The target is a DUF952 domain-containing protein from Xanthomonadales.

Target sequence: MITSSGPRPAHIFHFADATQWAEQRLCGEYAPPGWEREGFIHCATAEQIPGVAQRHLQGRTNLLRLTLAAADLGDCLRYDWSEASGDWYPHVYSPIPVSAVCAAEIFLPEQGSVA

Starting nanobody, numbered sequentially along the chain: QVQLQESGGGLVAAGGSLRLSCAASGNTSGIAIQGWYRQAPGKERELVASITSSGITGYADSVKGRFTISRDNAKNTVYLAMASLKPEDTAVYYCAAISMRRPSGGNRVLDVKVYWGQGTQVTVSS

Backbone model:
């Protein structure tokens, strides 16, 4: 399903609990606990990161920002409309293969930076 | 390798206080984040509080204003001061230390390891 009119960015981002990433990457794929309730994993484009951090990540000091190669996600990557944000957000409809992750960095949402 | 030893759990009446301690030993130089997680029966382990190596703290909404995380660098010990305890705080509390190292070459995926303590039971009676 085509959900946006512009070209998709080559990289998208997911914010993971560091302990979950550390443990799950050893098994070859990653999904946040409870993702099955929605059936997809929330991601963001680079431009969407400040809004996601402000709305959902404030006060967290245990986060890694995972950079995902969109080409490695295939048909599991879809862009869905968010009524609350008025924008199209990337969602991944399967666990994320560790091979699709090309960076993992500490993310501090109050400072807007990675370490 | 990092070894973590929790202490300070126990049975306490609602409204009471406890202080958990987590002493770290071994090679602690790579630790970037330390924290407390808890797991009640039948539930997923959840973050309670965390502290970065630079001292930035974070808390789950359910414990804000009641719990305080702190670190004594001289003793390599992280504390969780727990006040105004509720029966809902009943869980096994685990200390975690998260070690991060940037691998050599062009690889930007940090080498991340987690070390867990054995857990300490906190039971809050009504």
């Amino acid at each position: 399903m085509i959900t946006s009119s512009g070209p998709r960015p080559a990289h998208i981002f997911h914010f993971a609990d560091a302990t979950q990433w550390a443990e799950q990457r050893l098994c070859g794929e990653y999904a946040p606990p409870g993702w099955e309730r929605e059936g997809f994993i929330h991601c963001a484009t680079a431009e969407q990161i400040p809004g996601v951090a402000q709305r959902h990540l404030q006060g967290r000091t245990n986060l890694l920002r995972l950079t995902l190669a969109a080409a490695d996600l295939g048909d599991c990557l879809r862009y869905d409309w968010s009524e609350a944000s008025g924008d199209w957000y990337p969602h991944v409809y399967s666990p994320i293969p560790v091979s699709a992750v090309c960076a993992a960095e500490i993310f501090l949402p109050e400072q807007g930076s990675v370490a | 390798q990092v070894q973590l030893q929790e202490s300070g759990g126990g049975l306490v009446a609602a409204g009471g206080s406890l202080r958990l301690s987590c002493a770290a030993s071994g090679n602690t130089s790579g630790i970037a984040i330390q924290g407390w997680y808890r797991q009640a029966p039948g539930k997923e382990r959840e973050l309670v509080a965390s502290i970065t190596s630079s001292g930035i703290t974070g808390y789950a909404d359910s414990v804000k204003g009641r719990f305080t995380i702190s670190r004594d660098n001289a003793k390599n010990t992280v504390y969780l001061a727990m006040a105004s305890l509720k029966p809902e705080d009943t869980a096994v509390y685990y200390c975690a230390a998260i070690s991060m190292r940037r691998p050599s070459g062009g690889n930007r995926v940090l080498d991340v390891k987690v070390y867990w303590g054995q857990g300490t039971q906190v039971t809050v009676s009504s």

None of these binders has been made or tested, so every structure and binding effect is a computed prediction.

We begin with two mutations in the nanobody's CDR3, L110V and V112A. Leu110 lies against the target strand at Ala104 and Glu105, with a backbone hydrogen bond to Ala104, while Val112 rests on the target's helical Trp21 and Ala22. Relative to the starting design, our first template, the pair is predicted to leave complex formation essentially unaffected. Both smaller side chains only graze the target, but contacts appear elsewhere, including a salt bridge from binder Arg45 to target Glu23. Gains and losses may cancel, and the template stays.

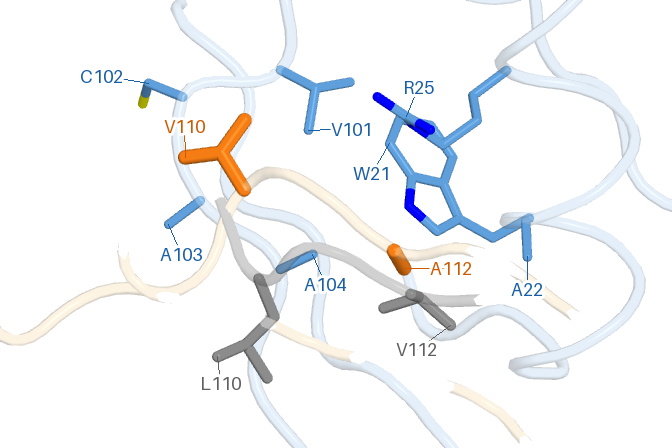
L110V and V112A near target Trp21, Ala22, Arg25 and Val101 to Ala104, with old side chains gray, new ones orange and target residues blue. In every panel, a dashed line is a polar contact in that particular model; the text counts only contacts that most of the models share.

L110I alone changes the shape of the leucine lying on target Ala104 and Glu105. The predicted result is an improvement, and this mutant becomes the template. Ile110 makes only light contact with Ala104, while binder Val112 now reaches target Leu64. Isoleucine branches at its β-carbon and generally suits extended backbones, which may help beside a strand, but its own contacts do not explain the gain.

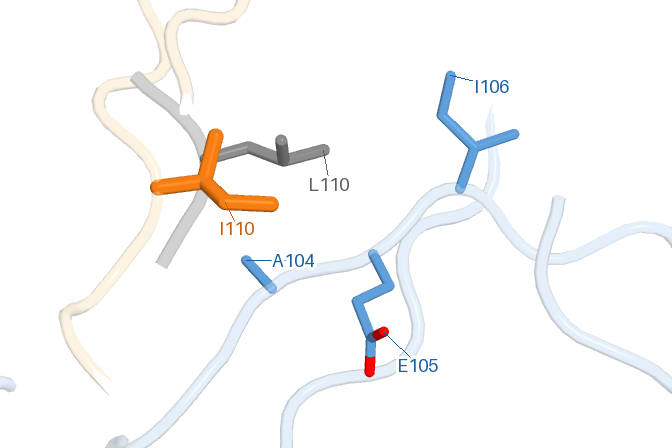
L110I beside target Ala104, Glu105 and Ile106.

G58N adds a side chain in CDR2, where glycine just brushes Thr61 in a target loop. This mutant is expected to bind far less strongly than the template. No reliable pose emerges, so there are no new contacts to read. The position may lack room, or may need backbone angles that glycine adopts most easily.

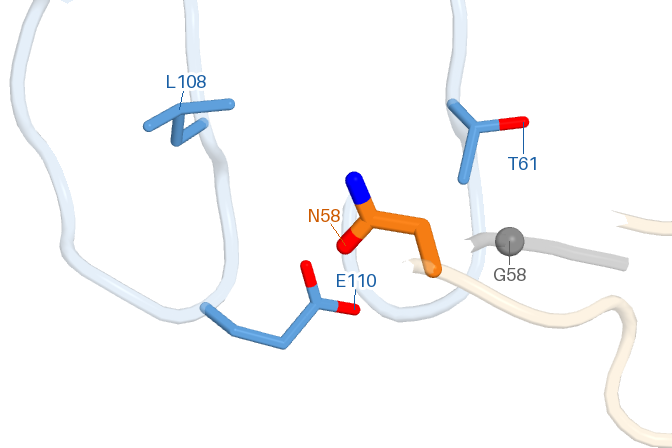
G58N with target Thr61, Leu108 and Glu110.

S50P replaces a CDR2 serine that hydrogen-bonds to target Thr61. For binding to the target, the prediction is strongly unfavorable, and the complex cannot be placed with confidence. Proline has neither a hydroxyl nor a backbone NH, and it restricts the chain, so it could both remove the bond and distort the nanobody locally.

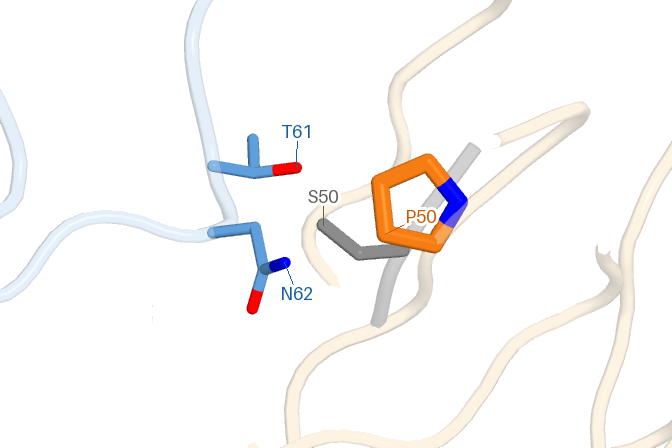
S50P beside target Thr61 and Asn62.

I33Q puts an amide in CDR1, in place of an isoleucine packed against target Ile106. Computed against the template, the outcome is negative for binding. Gln33 hydrogen-bonds to the backbone of target Thr61 and leans on Asn62, and binder Arg108 gains bonds to the target strand. However, binder Val112 and Val114 lose contacts with the helix. The polar gains apparently do not repay these losses and that of the hydrophobic contact with Ile106.

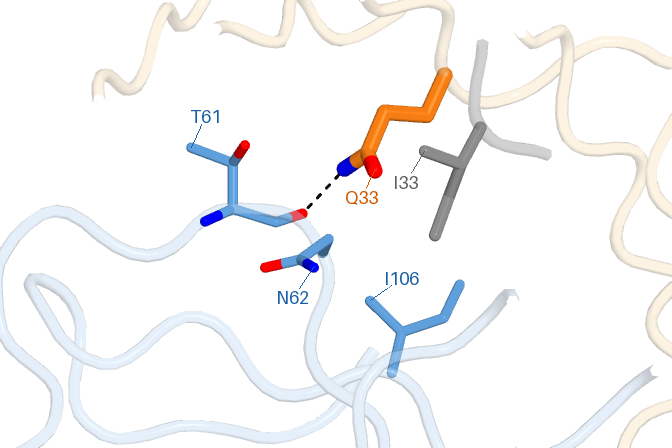
I33Q among target Thr61, Asn62 and Ile106.

S50Y exchanges the serine bonded to target Thr61 for an aromatic residue. Relative to the template, it seems to strongly disfavor complex formation in the prediction, and no trustworthy pose is found. Tyrosine keeps a hydroxyl but carries it much farther out, on a ring that is probably too bulky here.

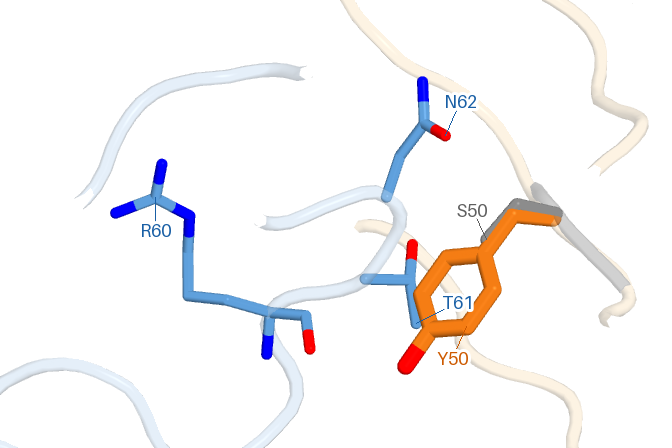
S50Y laid onto the template's pose, with target Arg60, Thr61 and Asn62.

The next mutant combines I56K in CDR2 with R102Y in CDR3. Ile56 packs against target Leu108, whereas Arg102 has no persistent contact. In sum, the prediction is an improvement, and both mutations enter the template. Lys56 only skims target Thr61 and Leu108, Tyr102 has no stable partner, and binder Ser50 gains a backbone hydrogen bond to Thr61. These contacts say little about the cause, and we cannot divide the credit between the mutations.

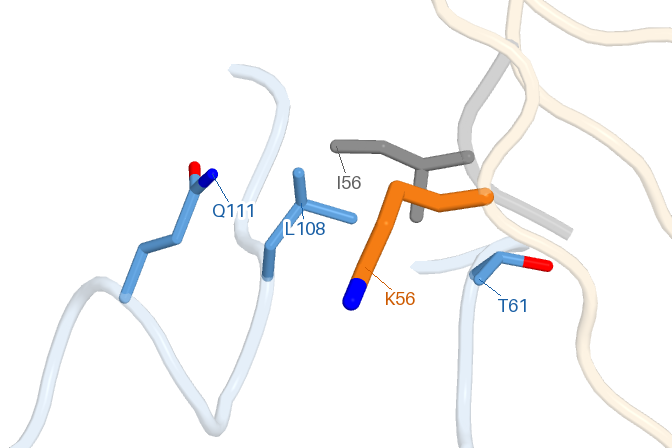
The I56K mutation near target Thr61, Leu108 and Gln111.

I110L restores leucine where the template's isoleucine now rests on target Ala104. The mutant is predicted to bind less strongly than the template. Leu110 makes a backbone hydrogen bond to Ala104 and touches Ile106, but binder Ile33 loses target Asn62 and Ile106, and binder Ser50 loses its backbone bond to Thr61. Isoleucine is thus preferred over leucine in two backgrounds, perhaps through how it seats the rest of the nanobody.

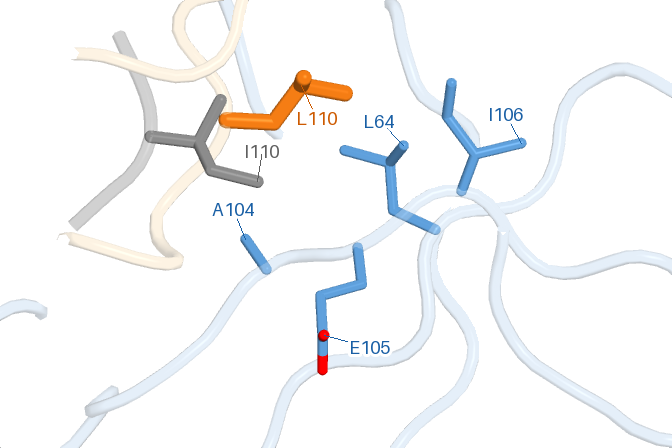
I110L with target Leu64, Ala104, Glu105 and Ile106.

V114Y enlarges a CDR3 valine that sits against Thr19, Ala22 and Glu23 of the target helix. Its predicted effect on binding is highly unfavorable. The mutant has no dependable pose. Valine probably fits snugly against this helix face, where a tyrosine ring would force the partners apart.

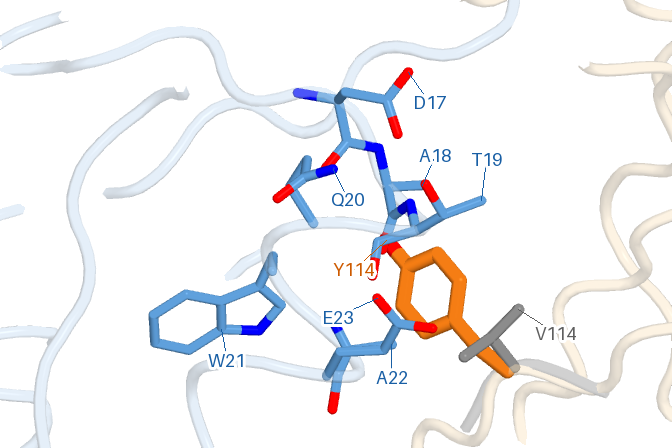
V114Y laid onto the template's pose, alongside target Asp17 to Glu23.

S50D introduces a negative charge at the serine that now hydrogen-bonds to target Thr61 through both side chain and backbone. The computed outcome is positive for binding, and Asp50 joins the template. It keeps a hydrogen bond to Thr61, while its surroundings adjust. Binder Lys56 bonds to the backbone of target Arg60, binder Tyr102 packs on Glu105, and framework Tyr37 trades target Asp17 for a hydrogen bond to Thr19. A short, strong hydrogen-bond acceptor seems to suit this site, offering a polar group without tyrosine's bulk or proline's constraint.

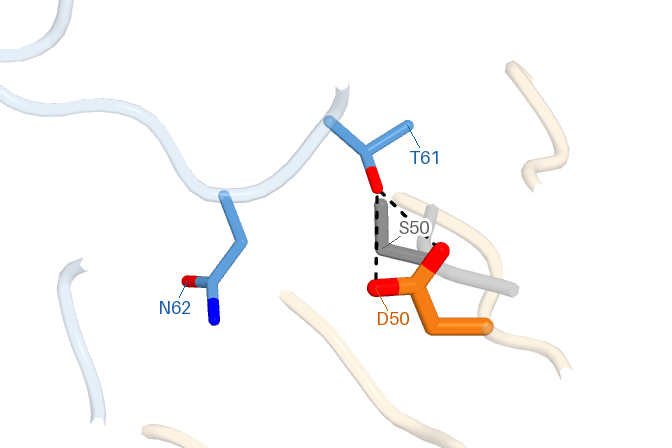
S50D beside target Thr61 and Asn62.

T57E adds another acidic residue to CDR2, replacing a threonine in marginal contact with target Thr61. Relative to the template, it is predicted to favor complex formation, so it is carried forward. Glu57 is just as peripheral, and no contacts change elsewhere. A general effect of charge is possible, but the contacts offer no explanation.

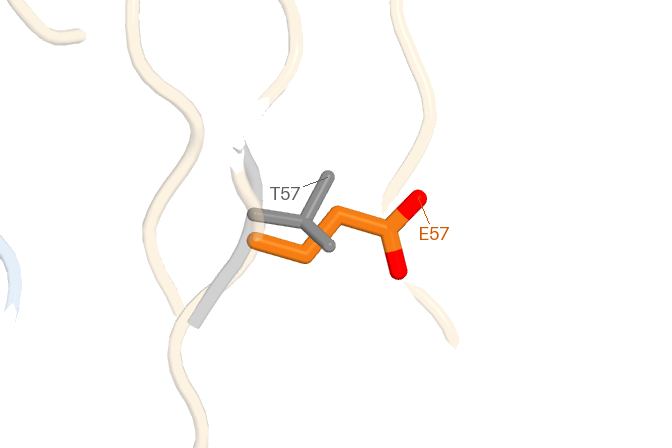
T57E, with no target residue close enough to be drawn.

N107S shortens a CDR3 asparagine that has no lasting contact with the target. The prediction amounts to a neutral change, and the template keeps Asn107. Serine finds no partner either, and the only loss is the packing of binder Tyr37 on target Thr19. Exchanging small polar residues probably matters little at a position that does not engage the target.

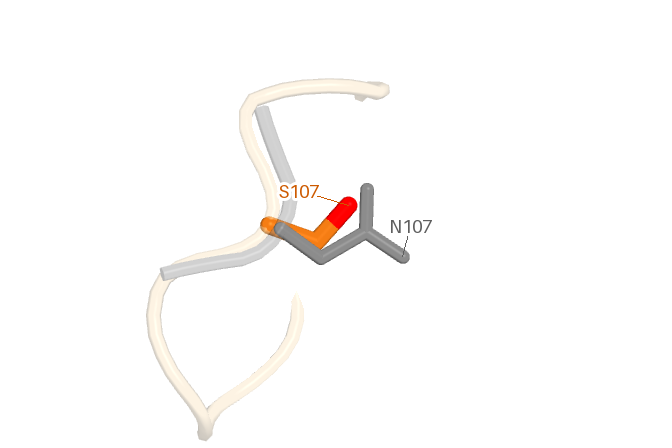
N107S, with no target residue within drawing range.

D50S returns serine in place of the aspartate bonded to target Thr61. This mutant is expected to bind much less strongly than the template. Ser50 bonds to Thr61 through both side chain and backbone, yet binder Lys56 loses its hold on target Gly59 and Arg60, and binder Tyr37 switches from Thr19 back to Asp17. This largely reverses the rearrangement seen with S50D, suggesting that aspartate's value lies in the arrangement it supports around it.

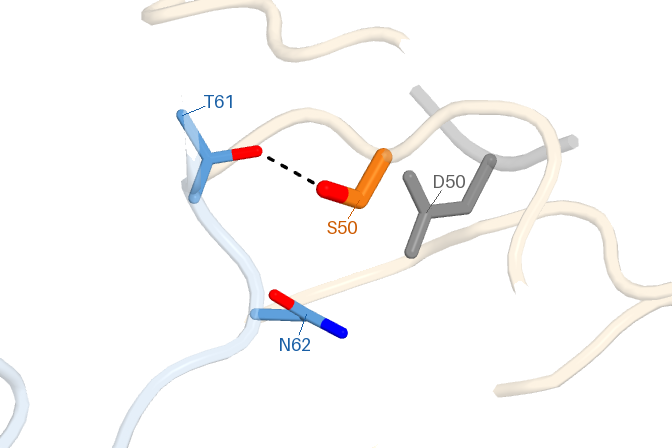
D50S next to target Thr61 and Asn62.

R108Y replaces a CDR3 arginine that pairs its backbone with target Ala104, packs along Glu105 and forms a salt bridge with it. The predicted effect on binding is very unfavorable, with no credible pose. Tyrosine cannot supply the positive charge, and losing the salt bridge may loosen CDR3 from the strand.

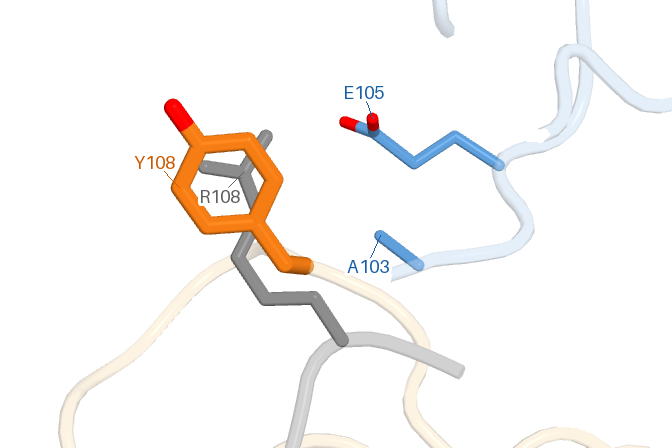
R108Y with target Ala103 and Glu105.

Now N107S is combined with R108I, changing both the uninvolved asparagine and the arginine that engages target Ala104 and Glu105. Against the template, the computed outcome is strongly negative for binding. The pose shifts, Ser107 still has no regular partner, and Ile108 only brushes target Cys102 and Ala103. Binder Tyr37, Lys56 and Tyr102 also lose contacts. Since N107S alone is about neutral, R108I is the likely cause. Both uncharged replacements for arginine fare badly, which points to its charge and reach.

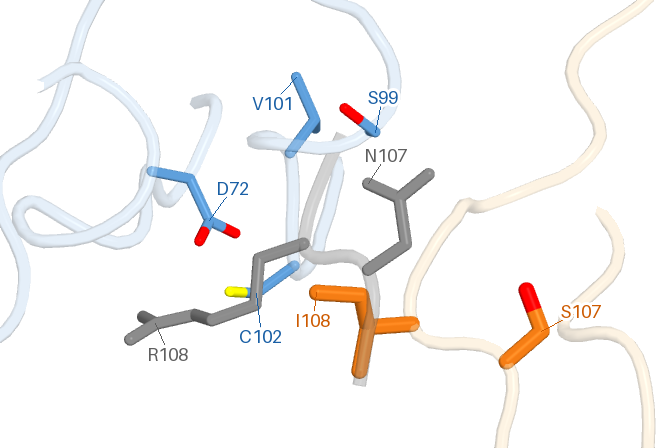
R108I and N107S, with the template laid onto the new pose, near target Asp72, Ser99, Val101 and Cys102.

K56T shortens a CDR2 lysine that by now lies across target Gly59 and Thr61, hydrogen-bonds to the Arg60 backbone and forms a salt bridge with target Glu110. Relative to the template, it is predicted to disfavor complex formation. Thr56 keeps only a glancing contact with Thr61, and binder Tyr37 loses its hydrogen bond to Thr19. Lysine's length and charge probably let it span two target loops, which threonine cannot do.

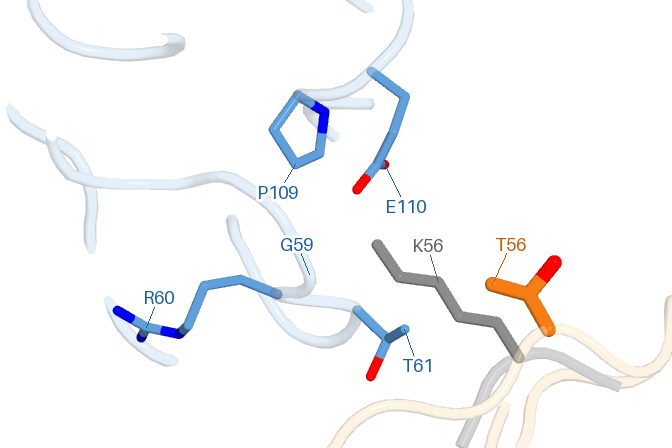
K56T with target Gly59, Arg60, Thr61, Pro109 and Glu110.

The best design overall is therefore the template carrying S50D, I56K, T57E, R102Y and L110I. It has a confidently modelled interface and is predicted to bind far better than the starting nanobody.

Final sequence: QVQLQESGGGLVAAGGSLRLSCAASGNTSGIAIQGWYRQAPGKERELVADITSSGKEGYADSVKGRFTISRDNAKNTVYLAMASLKPEDTAVYYCAAISMRYPSGGNRVIDVKVYWGQGTQVTVSS

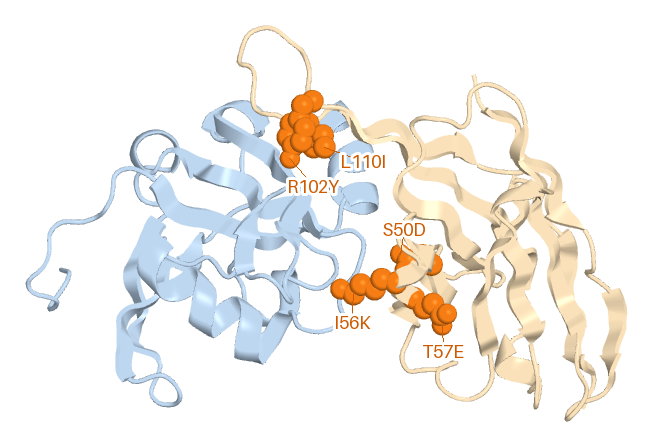
The final complex, with the target pale blue, the binder pale orange and the side chains that differ from the start as orange spheres.

The predictions favor a binder that holds three parts of this target. At the loop from Gly59 to Asn62, they favor a short acidic residue at binder position 50 to bond with Thr61, and a long, positive one at 56 to reach the Arg60 backbone and target Glu110. Binder position 33 does better with isoleucine than glutamine, and 58 with glycine than asparagine. Glutamate at 57 helps for reasons the contacts leave open.

Along the target strand from Ala103 to Ile106, the predictions favor backbone pairing with Ala104, arginine at binder position 108 opposite Glu105, and isoleucine at 110, which in the final model packs on Leu64, Ala104 and Ile106. Binder Val109, Met100 and Tyr102 add packing, although tyrosine's contribution is never isolated. On the target helix, compact binder valines at 112 and 114 cover Ala18, Thr19 and Ala22, while framework Tyr37 and Trp116 hydrogen-bond to Thr19 and Glu23.

The changes to avoid, by these predictions, are bulky rings at binder positions 50 and 114, proline or a return to serine at 50, asparagine at 58, and short or uncharged replacements for Lys56 and Arg108.